A binder for this site on the OCT domain of the GTPase Obg from Pseudothermotoga lettingae faces two kinds of chemistry. One part is a helix crowded with charged side chains, which need polar partners once they are shielded from water. Beside it lie strands that expose aromatic rings and backbone groups.

Target sequence: TKIEERFDFEIKKTQDGFEICGEQIDKWLSRYSLEQKDALERFLDTLERNGLSEKLKQMGAHDGDTVWIGQYSFEYKE

Starting antibody Fv: VH: QVQLVQSGAEVKKPGASVKVSCKASGYTSTSYAINWMRQAPGQGLEWMGWIYASNGATTYADKFQGRVTFTLDTSISTAYMELSRLRSDDTAVYYCARVRRGLLAIVFDYWGQGTLVTVSS VL: DVVMTQSPLSLPVTLGQPASISCRSSQSLLTEKGNNYLHWYLQKPGQSPQLLIYLVSKRASGVPDRFSGSGSGTDFTLKISRVEAEDVGVYYCMQDSYLPYTFGQGTKLEIK

Folding the sequences together gives this model.
Amino acid sequence: TKIEERFDFEIKKTQDGFEICGEQIDKWLSRYSLEQKDALERFLDTLERNGLSEKLKQMGAHDGDTVWIGQYSFEYKE
Amino acid sequence: QVQLVQSGAEVKKPGASVKVSCKASGYTSTSYAINWMRQAPGQGLEWMGWIYASNGATTYADKFQGRVTFTLDTSISTAYMELSRLRSDDTAVYYCARVRRGLLAIVFDYWGQGTLVTVSS
Amino acid sequence: DVVMTQSPLSLPVTLGQPASISCRSSQSLLTEKGNNYLHWYLQKPGQSPQLLIYLVSKRASGVPDRFSGSGSGTDFTLKISRVEAEDVGVYYCMQDSYLPYTFGQGTKLEIK
């Protein structure tokens, strides 16, 4: 049975909210240049499918908390 | 209160470089981007690029690639823009601006007061 | 680069009358999720630009409700229901759907 690789990311709690980070995050940010907002929106959907909201909730995130990914940010929603 | 205070006006000759500072105060987050724009006399706004405070990553508009450098000194909350090999058409007011947090959109909610750079022979 | 084209470039208006500014982009700013990354700034005489409207129609803090924005895709409009003296300045639309981020050429609003 073949074990599929997970898309790995980490979440750090910061003074101002939460930061999505990790080696695969850094690779994506540098690879895609972020030329189109569509690409960023799709990447966030991928993180969601890989448990982003669940990890944020486990770390104590509430509605309206700021979540950072590179230079971008958005608000957490339960 | 959030403020972005820029360095004073500069007069330069063609071929020189200029370094404009932008000191941030009134917020404590290190997770933000500072964008740079310019505005030639009587003309519109032009985006030059940004620097991300957390890791120093930069993006430059292609027009300025190779001539502009953005840096940070986080110990004094100051961003810098250096433009080299100046030409007369680089005469403009240069602005720094902060991206509003909590939106994927890049919107500038606070702007510096602007720095006039005049390039003349 | 996405070209942002504003119309008119000069807009003299009588106090108390409505004003309308058009902004057209050379590429659609609408994403698959339905977001349009289009914003409006006002630069009053002698001042830095200030955010007026973001994400097409959302008013920035302190912006009166006589300002409204609309549009989608390639065509966007800023409206002022009743122009006041403090509304004088140059209005810019701006997009961040694509790098480089680009501004329209500006619309100078004046009281005639």

All structures and outcomes here are computed predictions, with no measured affinity behind them. Numbering runs sequentially along each chain. Binder residues are labelled heavy or light, and unlabelled residues belong to the target.

In the starting model, the heavy chain covered Trp68 through Phe74, while the light chain surrounded Lys37 and Glu41 on the helix. A script chose the substitutions and applied each set to the working design, the best one up to that point.

## Step 1: Heavy 102 and 104, light 99

With heavy p.Gly102Ser + heavy p.Leu104His + light p.Leu99Tyr, the modelled interface deteriorated, and the starting design stayed. Heavy Leu104 had nestled against Leu44 and Phe74. The more polar histidine lay against Glu75 instead, and the whole pose shifted. Heavy Ser102 lacked the glycine's hydrogen bond to Ser73, although light Tyr99 gained one to the Leu34 backbone. Losing a hydrophobic anchor is a plausible cause, but no substitution was isolated.

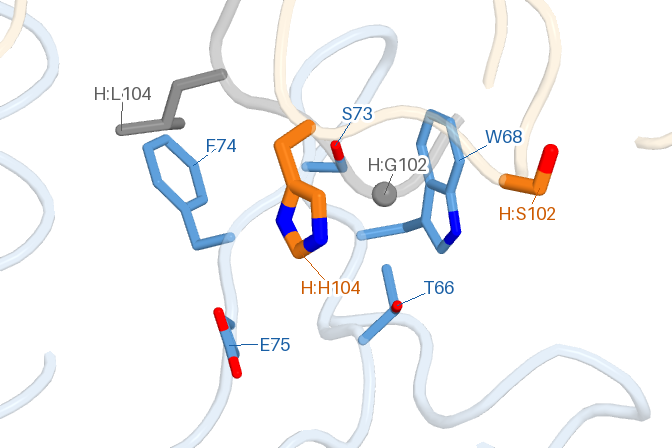
Heavy p.Gly102Ser + heavy p.Leu104His near Trp68, Ser73, Phe74 and Glu75, with the old binder laid onto the new pose, old side chains gray, new ones orange and target residues blue. These views use one predicted model apiece and draw its polar contacts as dashes; the description keeps to bonds found in a majority of the models.

## Step 2: Heavy 99 and 103

Heavy p.Val99Lys + heavy p.Leu103Thr performed about as well in silico as the working design and was not kept. The lysine reached Gln71, where the valine had had no lasting contact. Heavy Thr103 formed a backbone hydrogen bond with Ser73, which the leucine had only grazed. Extra contacts brought no clear advantage.

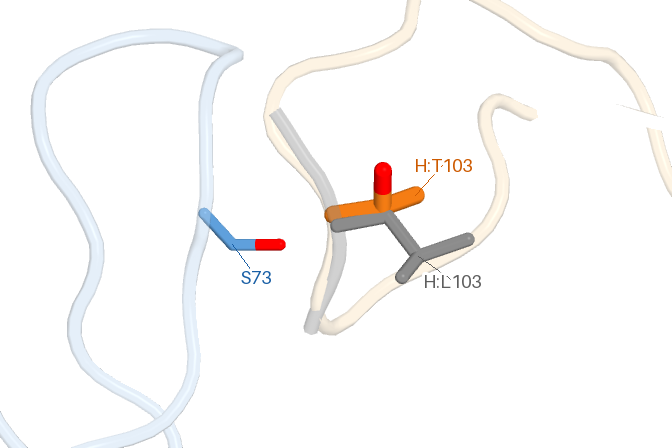
Heavy p.Leu103Thr beside Ser73.

## Step 3: Heavy 31 and 101

After heavy p.Ser31Asn + heavy p.Arg101Ala, the modelled interaction got slightly stronger, and this became the working design. Both positions still touched Trp68, while the alanine gave up the arginine's contact with Thr66. A small nonpolar group may sit beside the indole ring at less cost than a long charged one, though either substitution could be responsible.

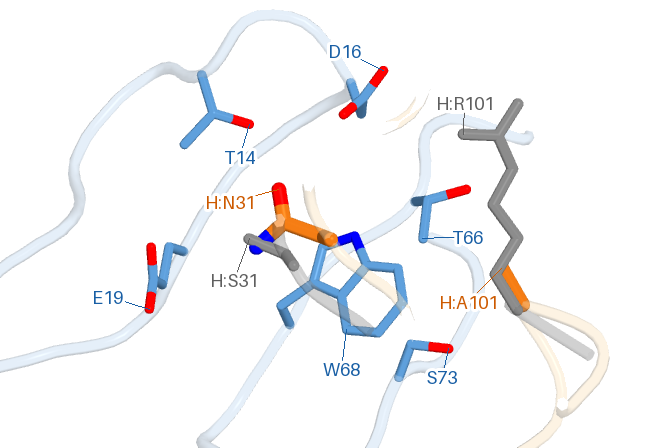
Heavy p.Ser31Asn + heavy p.Arg101Ala with Asp16, Glu19, Thr66 and Trp68.

## Step 4: Light 37 and 97

Light p.Tyr37Pro + light p.Ser97Ala was predicted to destabilize the complex and was discarded. Light Tyr37 had rested against Lys37 and hydrogen-bonded to Glu41. Proline, which has no donor to offer a carboxylate, retained only the Lys37 contact. Light Ala97 preserved the serine's backbone bond to Lys37, so suspicion fell on the proline.

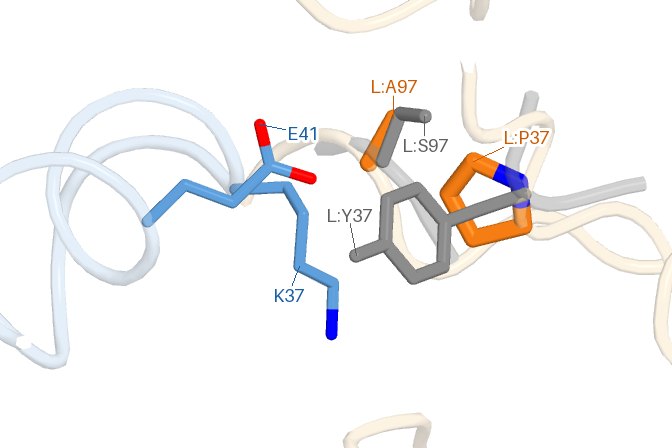
Light p.Tyr37Pro + light p.Ser97Ala next to Lys37 and Glu41.

## Step 5: Heavy 31 and 105, light 99

The variant heavy p.Asn31Ser + heavy p.Ala105Gly + light p.Leu99His underperformed badly in silico and was dropped. Beforehand, heavy Asn31 had touched Trp68, heavy Ala105 had brushed Lys37, and light Leu99 had engaged Glu35. Afterwards the binder could not be placed reliably, so there were no new contacts to explain the decline.

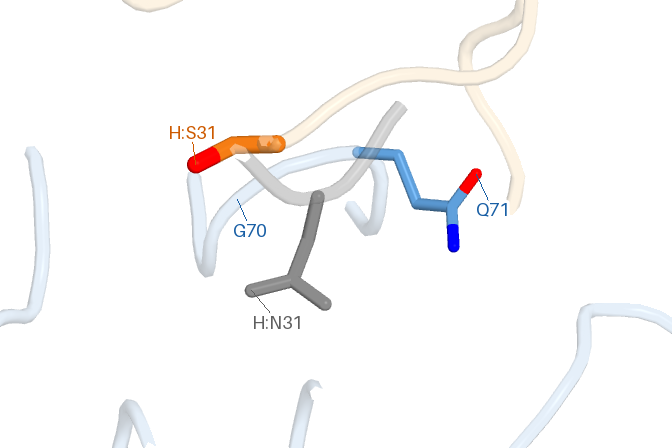
Heavy p.Asn31Ser with Gly70 and Gln71, the old binder overlaid on the new pose.

## Step 6: Heavy 106, light 97

Heavy p.Ile106Asn + light p.Ser97Ala left the modelled interaction essentially unchanged, and the working design stood. The isoleucine had leaned on the Tyr72 ring, whereas the polar asparagine only skimmed Tyr72 and Lys37. Light Ala97 again held the backbone bond to Lys37. Gains elsewhere, including heavy Trp50 against Leu34, may have offset the looser fit.

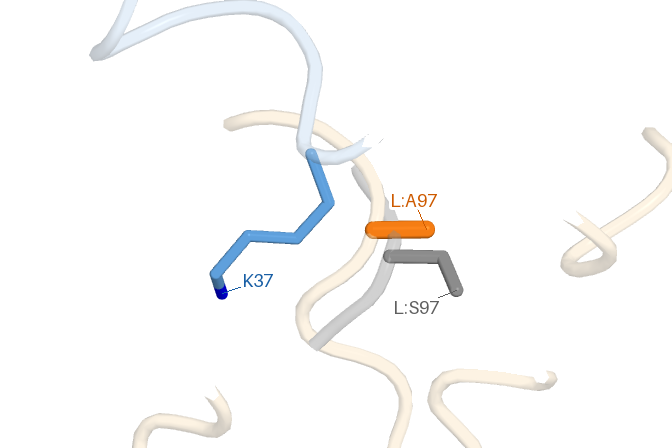
Light p.Ser97Ala beside Lys37.

## Step 7: Heavy 29 and 102

With heavy p.Ser29Lys + heavy p.Gly102His, the modelled interaction got weaker, and neither was kept. Heavy Lys29 touched Asp16 and Trp68 but lacked the serine's hydrogen bond to Asp16, and no salt bridge replaced it. Heavy His102 still bonded to Ser73 but lost the backbone pairing with Glu75. Heavy Asn31 and heavy Tyr52 also came away from Trp68, suggesting that the added bulk disturbed the fit around that ring.

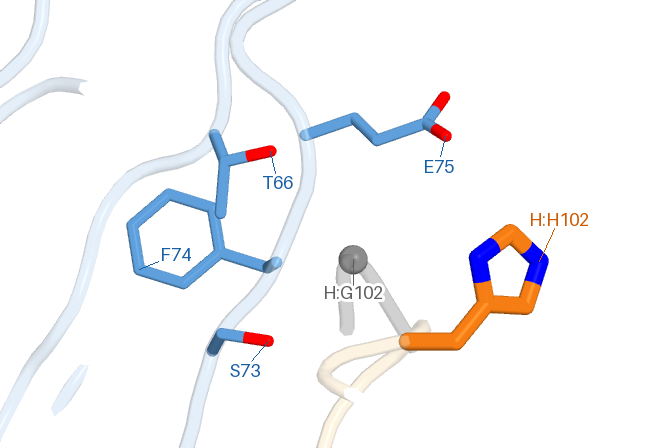
Heavy p.Gly102His among Thr66, Ser73, Phe74 and Glu75.

## Step 8: Light 99

Light p.Leu99Gly made no appreciable difference in silico and was not adopted. The leucine's packing against Glu35 disappeared, but the backbone hydrogen bond to that residue survived. The side chain therefore seemed dispensable, although contacts also rearranged in CDR-H1.

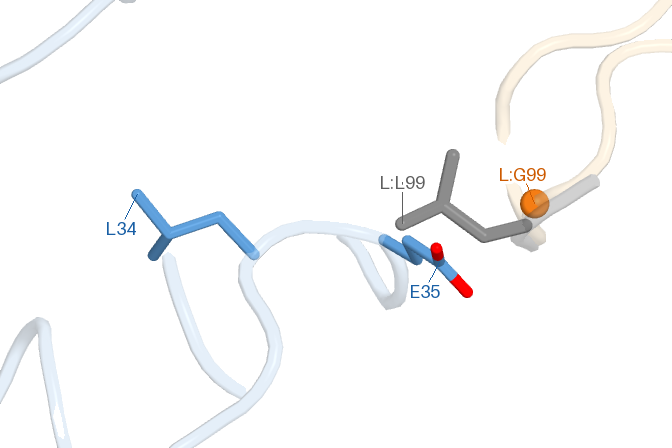
Light p.Leu99Gly near Leu34 and Glu35.

## Step 9: Heavy 102

Heavy p.Gly102Lys was predicted neither to stabilize nor to destabilize the complex, so glycine stayed. The lysine kept the Ser73 bond, lay along Thr66 and Glu75, and hydrogen-bonded to the Gly64 backbone, perhaps compensating for the lost backbone pairing with Glu75. Size at this position alone could thus hardly explain step 7.

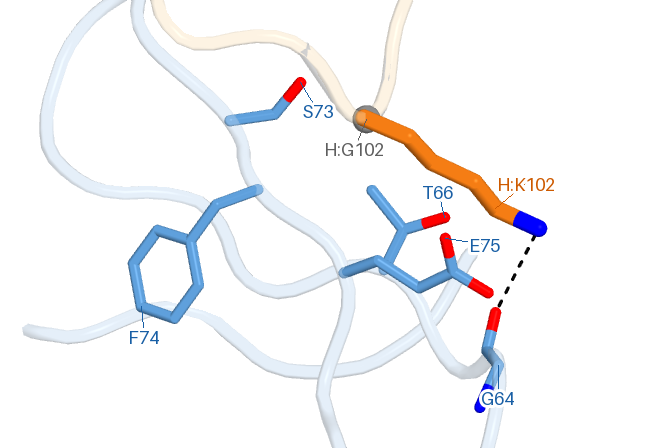
Heavy p.Gly102Lys with Gly64, Thr66, Ser73 and Glu75.

## Step 10: Heavy 31, light 33 and 99

Under heavy p.Asn31Ile + light p.Lys33Asn + light p.Leu99Tyr, the modelled interface held level, and the working design was retained. Heavy Ile31 lost touch with Trp68. Light Asn33 exchanged the lysine's salt bridge with Asp45 for a hydrogen bond to Glu41, and light Tyr99 engaged Glu35 much as leucine had. A neutral donor apparently served this acidic patch adequately.

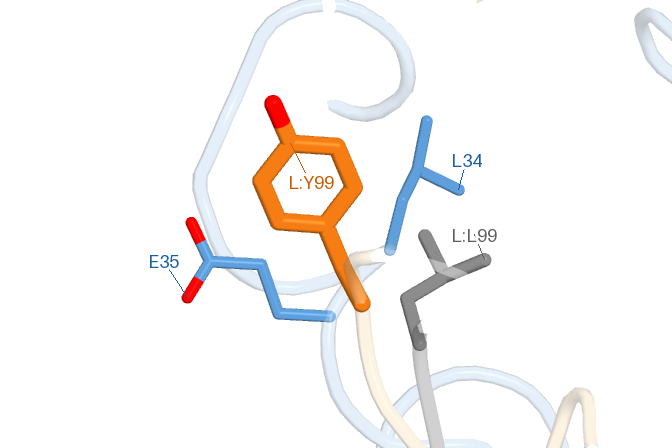
Light p.Leu99Tyr alongside Leu34 and Glu35.

## Step 11: Heavy 52 and 102, light 33

Heavy p.Tyr52Phe + heavy p.Gly102Asp + light p.Lys33Gly roughly matched the working design in silico and did not replace it. Lacking a hydroxyl, heavy Phe52 lost the bond to the Gly70 backbone, and it also left Trp68. Heavy Asp102 traded the Glu75 pairing for a hydrogen bond to Thr66. Light Gly33 gave up the Asp45 salt bridge but bonded to Glu41 through its backbone. A new salt bridge from light Glu32 to Arg42 may have helped balance the losses.

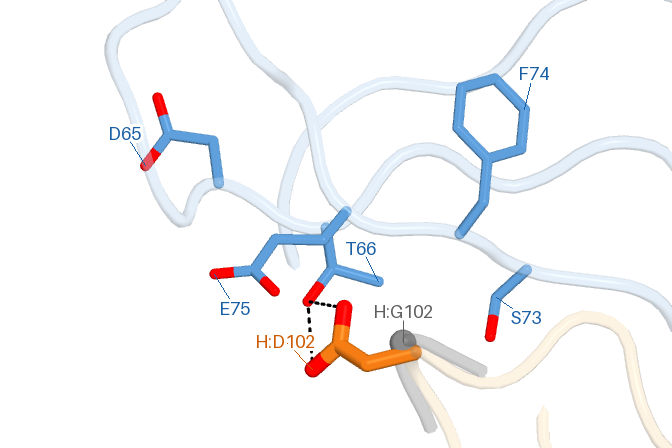
Heavy p.Gly102Asp near Asp65, Thr66, Ser73 and Glu75.

## Step 12: Light 97

On its own, light p.Ser97Ala slightly improved the modelled interface and was carried forward. The backbone bond to Lys37 persisted, and the only new contact was a distant one between heavy Asn31 and Asp16, so local contacts did not explain the gain. The result did implicate the proline in step 4, which had started from the same working design.

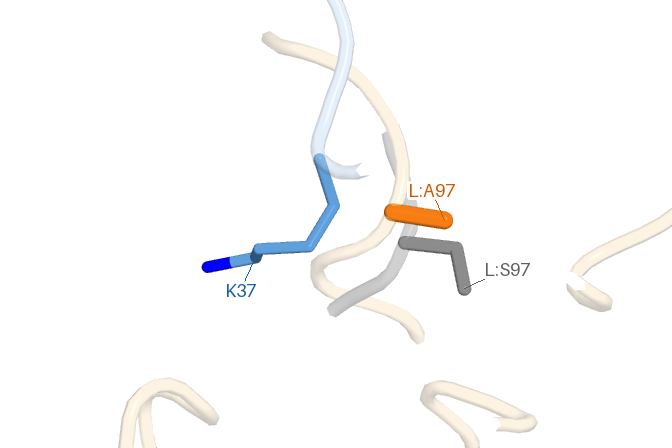
Light p.Ser97Ala with Lys37.

## Step 13: Heavy 54, 100 and 103

Heavy p.Ser54Lys + heavy p.Arg100Lys + heavy p.Leu103Thr was predicted to stabilize the complex, and all three entered the working design. The short serine had scarcely reached Glu19, but heavy Lys54 formed a salt bridge with it. Heavy Lys100 stayed at the fringe of Ser73, like the arginine, while heavy Thr103 paired with the Ser73 backbone. Nearby, heavy Asn31 gained a hydrogen bond to Glu19 and heavy Tyr32 met Trp68, as some Asp16 contacts fell away. Since the threonine had brought no clear gain in step 2, the salt bridge is an attractive explanation, but it was never tested alone.

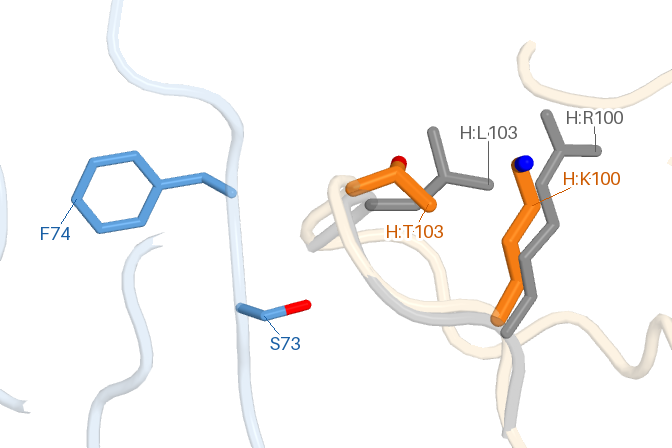
Heavy p.Arg100Lys + heavy p.Leu103Thr beside Ser73 and Phe74.

## Step 14: Light 33

The modelled interaction stayed about as strong with light p.Lys33Val, and the lysine remained. Valine kept the contact with Glu41 but could not form the salt bridge to Asp45. As steps 10 and 11 had suggested, that bridge seemed to add little, perhaps because water serves both charges nearly as well.

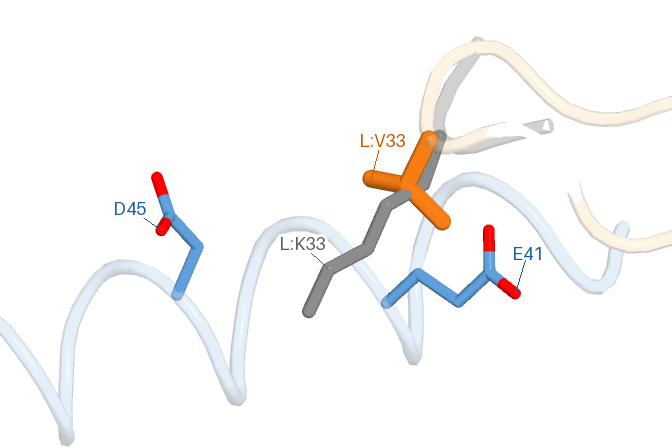
Light p.Lys33Val near Glu41 and Asp45.

## Step 15: Light 98

Light p.Tyr98Phe neither outperformed nor underperformed in silico and was left out. Both rings rested against Gln36, suggesting that the hydroxyl mattered little there.

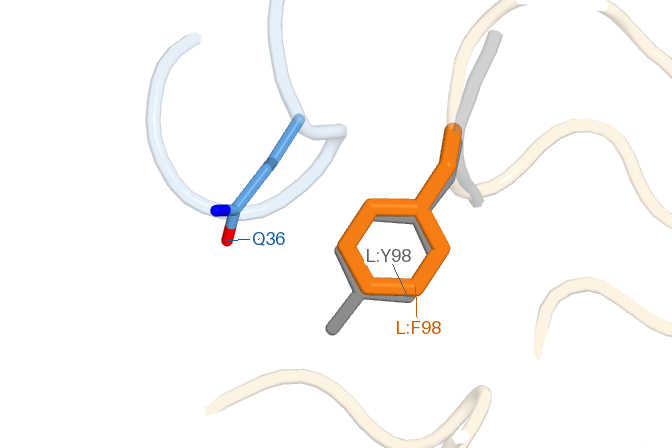
Light p.Tyr98Phe next to Gln36.

## The design and its site

The best design was the one from step 13, which far outperformed the starting antibody in silico and had a confidently predicted interface. It carried heavy p.Ser31Asn + heavy p.Ser54Lys + heavy p.Arg100Lys + heavy p.Arg101Ala + heavy p.Leu103Thr + light p.Ser97Ala.

Final sequence: VH: QVQLVQSGAEVKKPGASVKVSCKASGYTSTNYAINWMRQAPGQGLEWMGWIYAKNGATTYADKFQGRVTFTLDTSISTAYMELSRLRSDDTAVYYCARVKAGTLAIVFDYWGQGTLVTVSS VL: DVVMTQSPLSLPVTLGQPASISCRSSQSLLTEKGNNYLHWYLQKPGQSPQLLIYLVSKRASGVPDRFSGSGSGTDFTLKISRVEAEDVGVYYCMQDAYLPYTFGQGTKLEIK

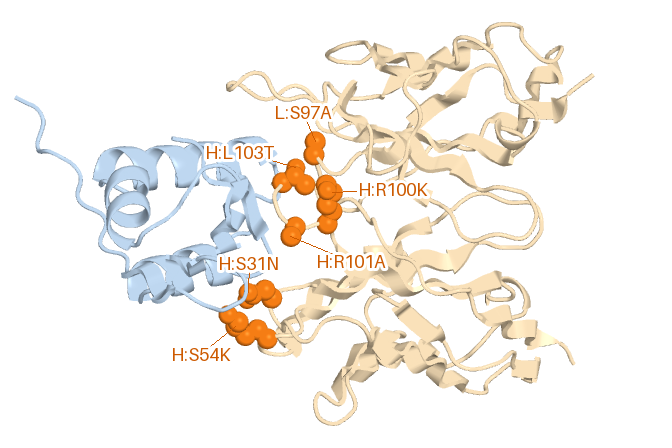
The whole final complex, with the target pale blue, the binder pale orange and side chains that differ from the start as orange spheres.

Along the strands, the predictions favor a CDR-H3 whose backbone, at heavy positions 102 to 104, bonds to Ser73 and Glu75, with hydrophobic heavy Leu104 seated against Leu40, Leu44 and Phe74. They favor heavy Asn31, heavy Tyr32 and a small heavy Ala101 around Trp68, short hydrogen-bonding side chains facing Asp16, and a positive heavy Lys54 facing Glu19. The rings of heavy Trp50 and heavy Tyr52 cover Gln71.

On the helix, the favored arrangement gives Glu41 hydrogen-bond donors in light Thr31, light Asn35 and light Tyr37, while Lys37 meets acidic light Asp96 and the backbone of light Ala97. Light 33 appears permissive, light 98 accepts phenylalanine or tyrosine, and light 99 can do without a side chain.

The clearest thing to avoid is proline at light 37. The predictions also argue against the combinations that put histidine at heavy 104, enlarged heavy 29 and heavy 102 together, or joined heavy Ser31, heavy Gly105 and light His99, although the responsible substitutions in those sets remain uncertain.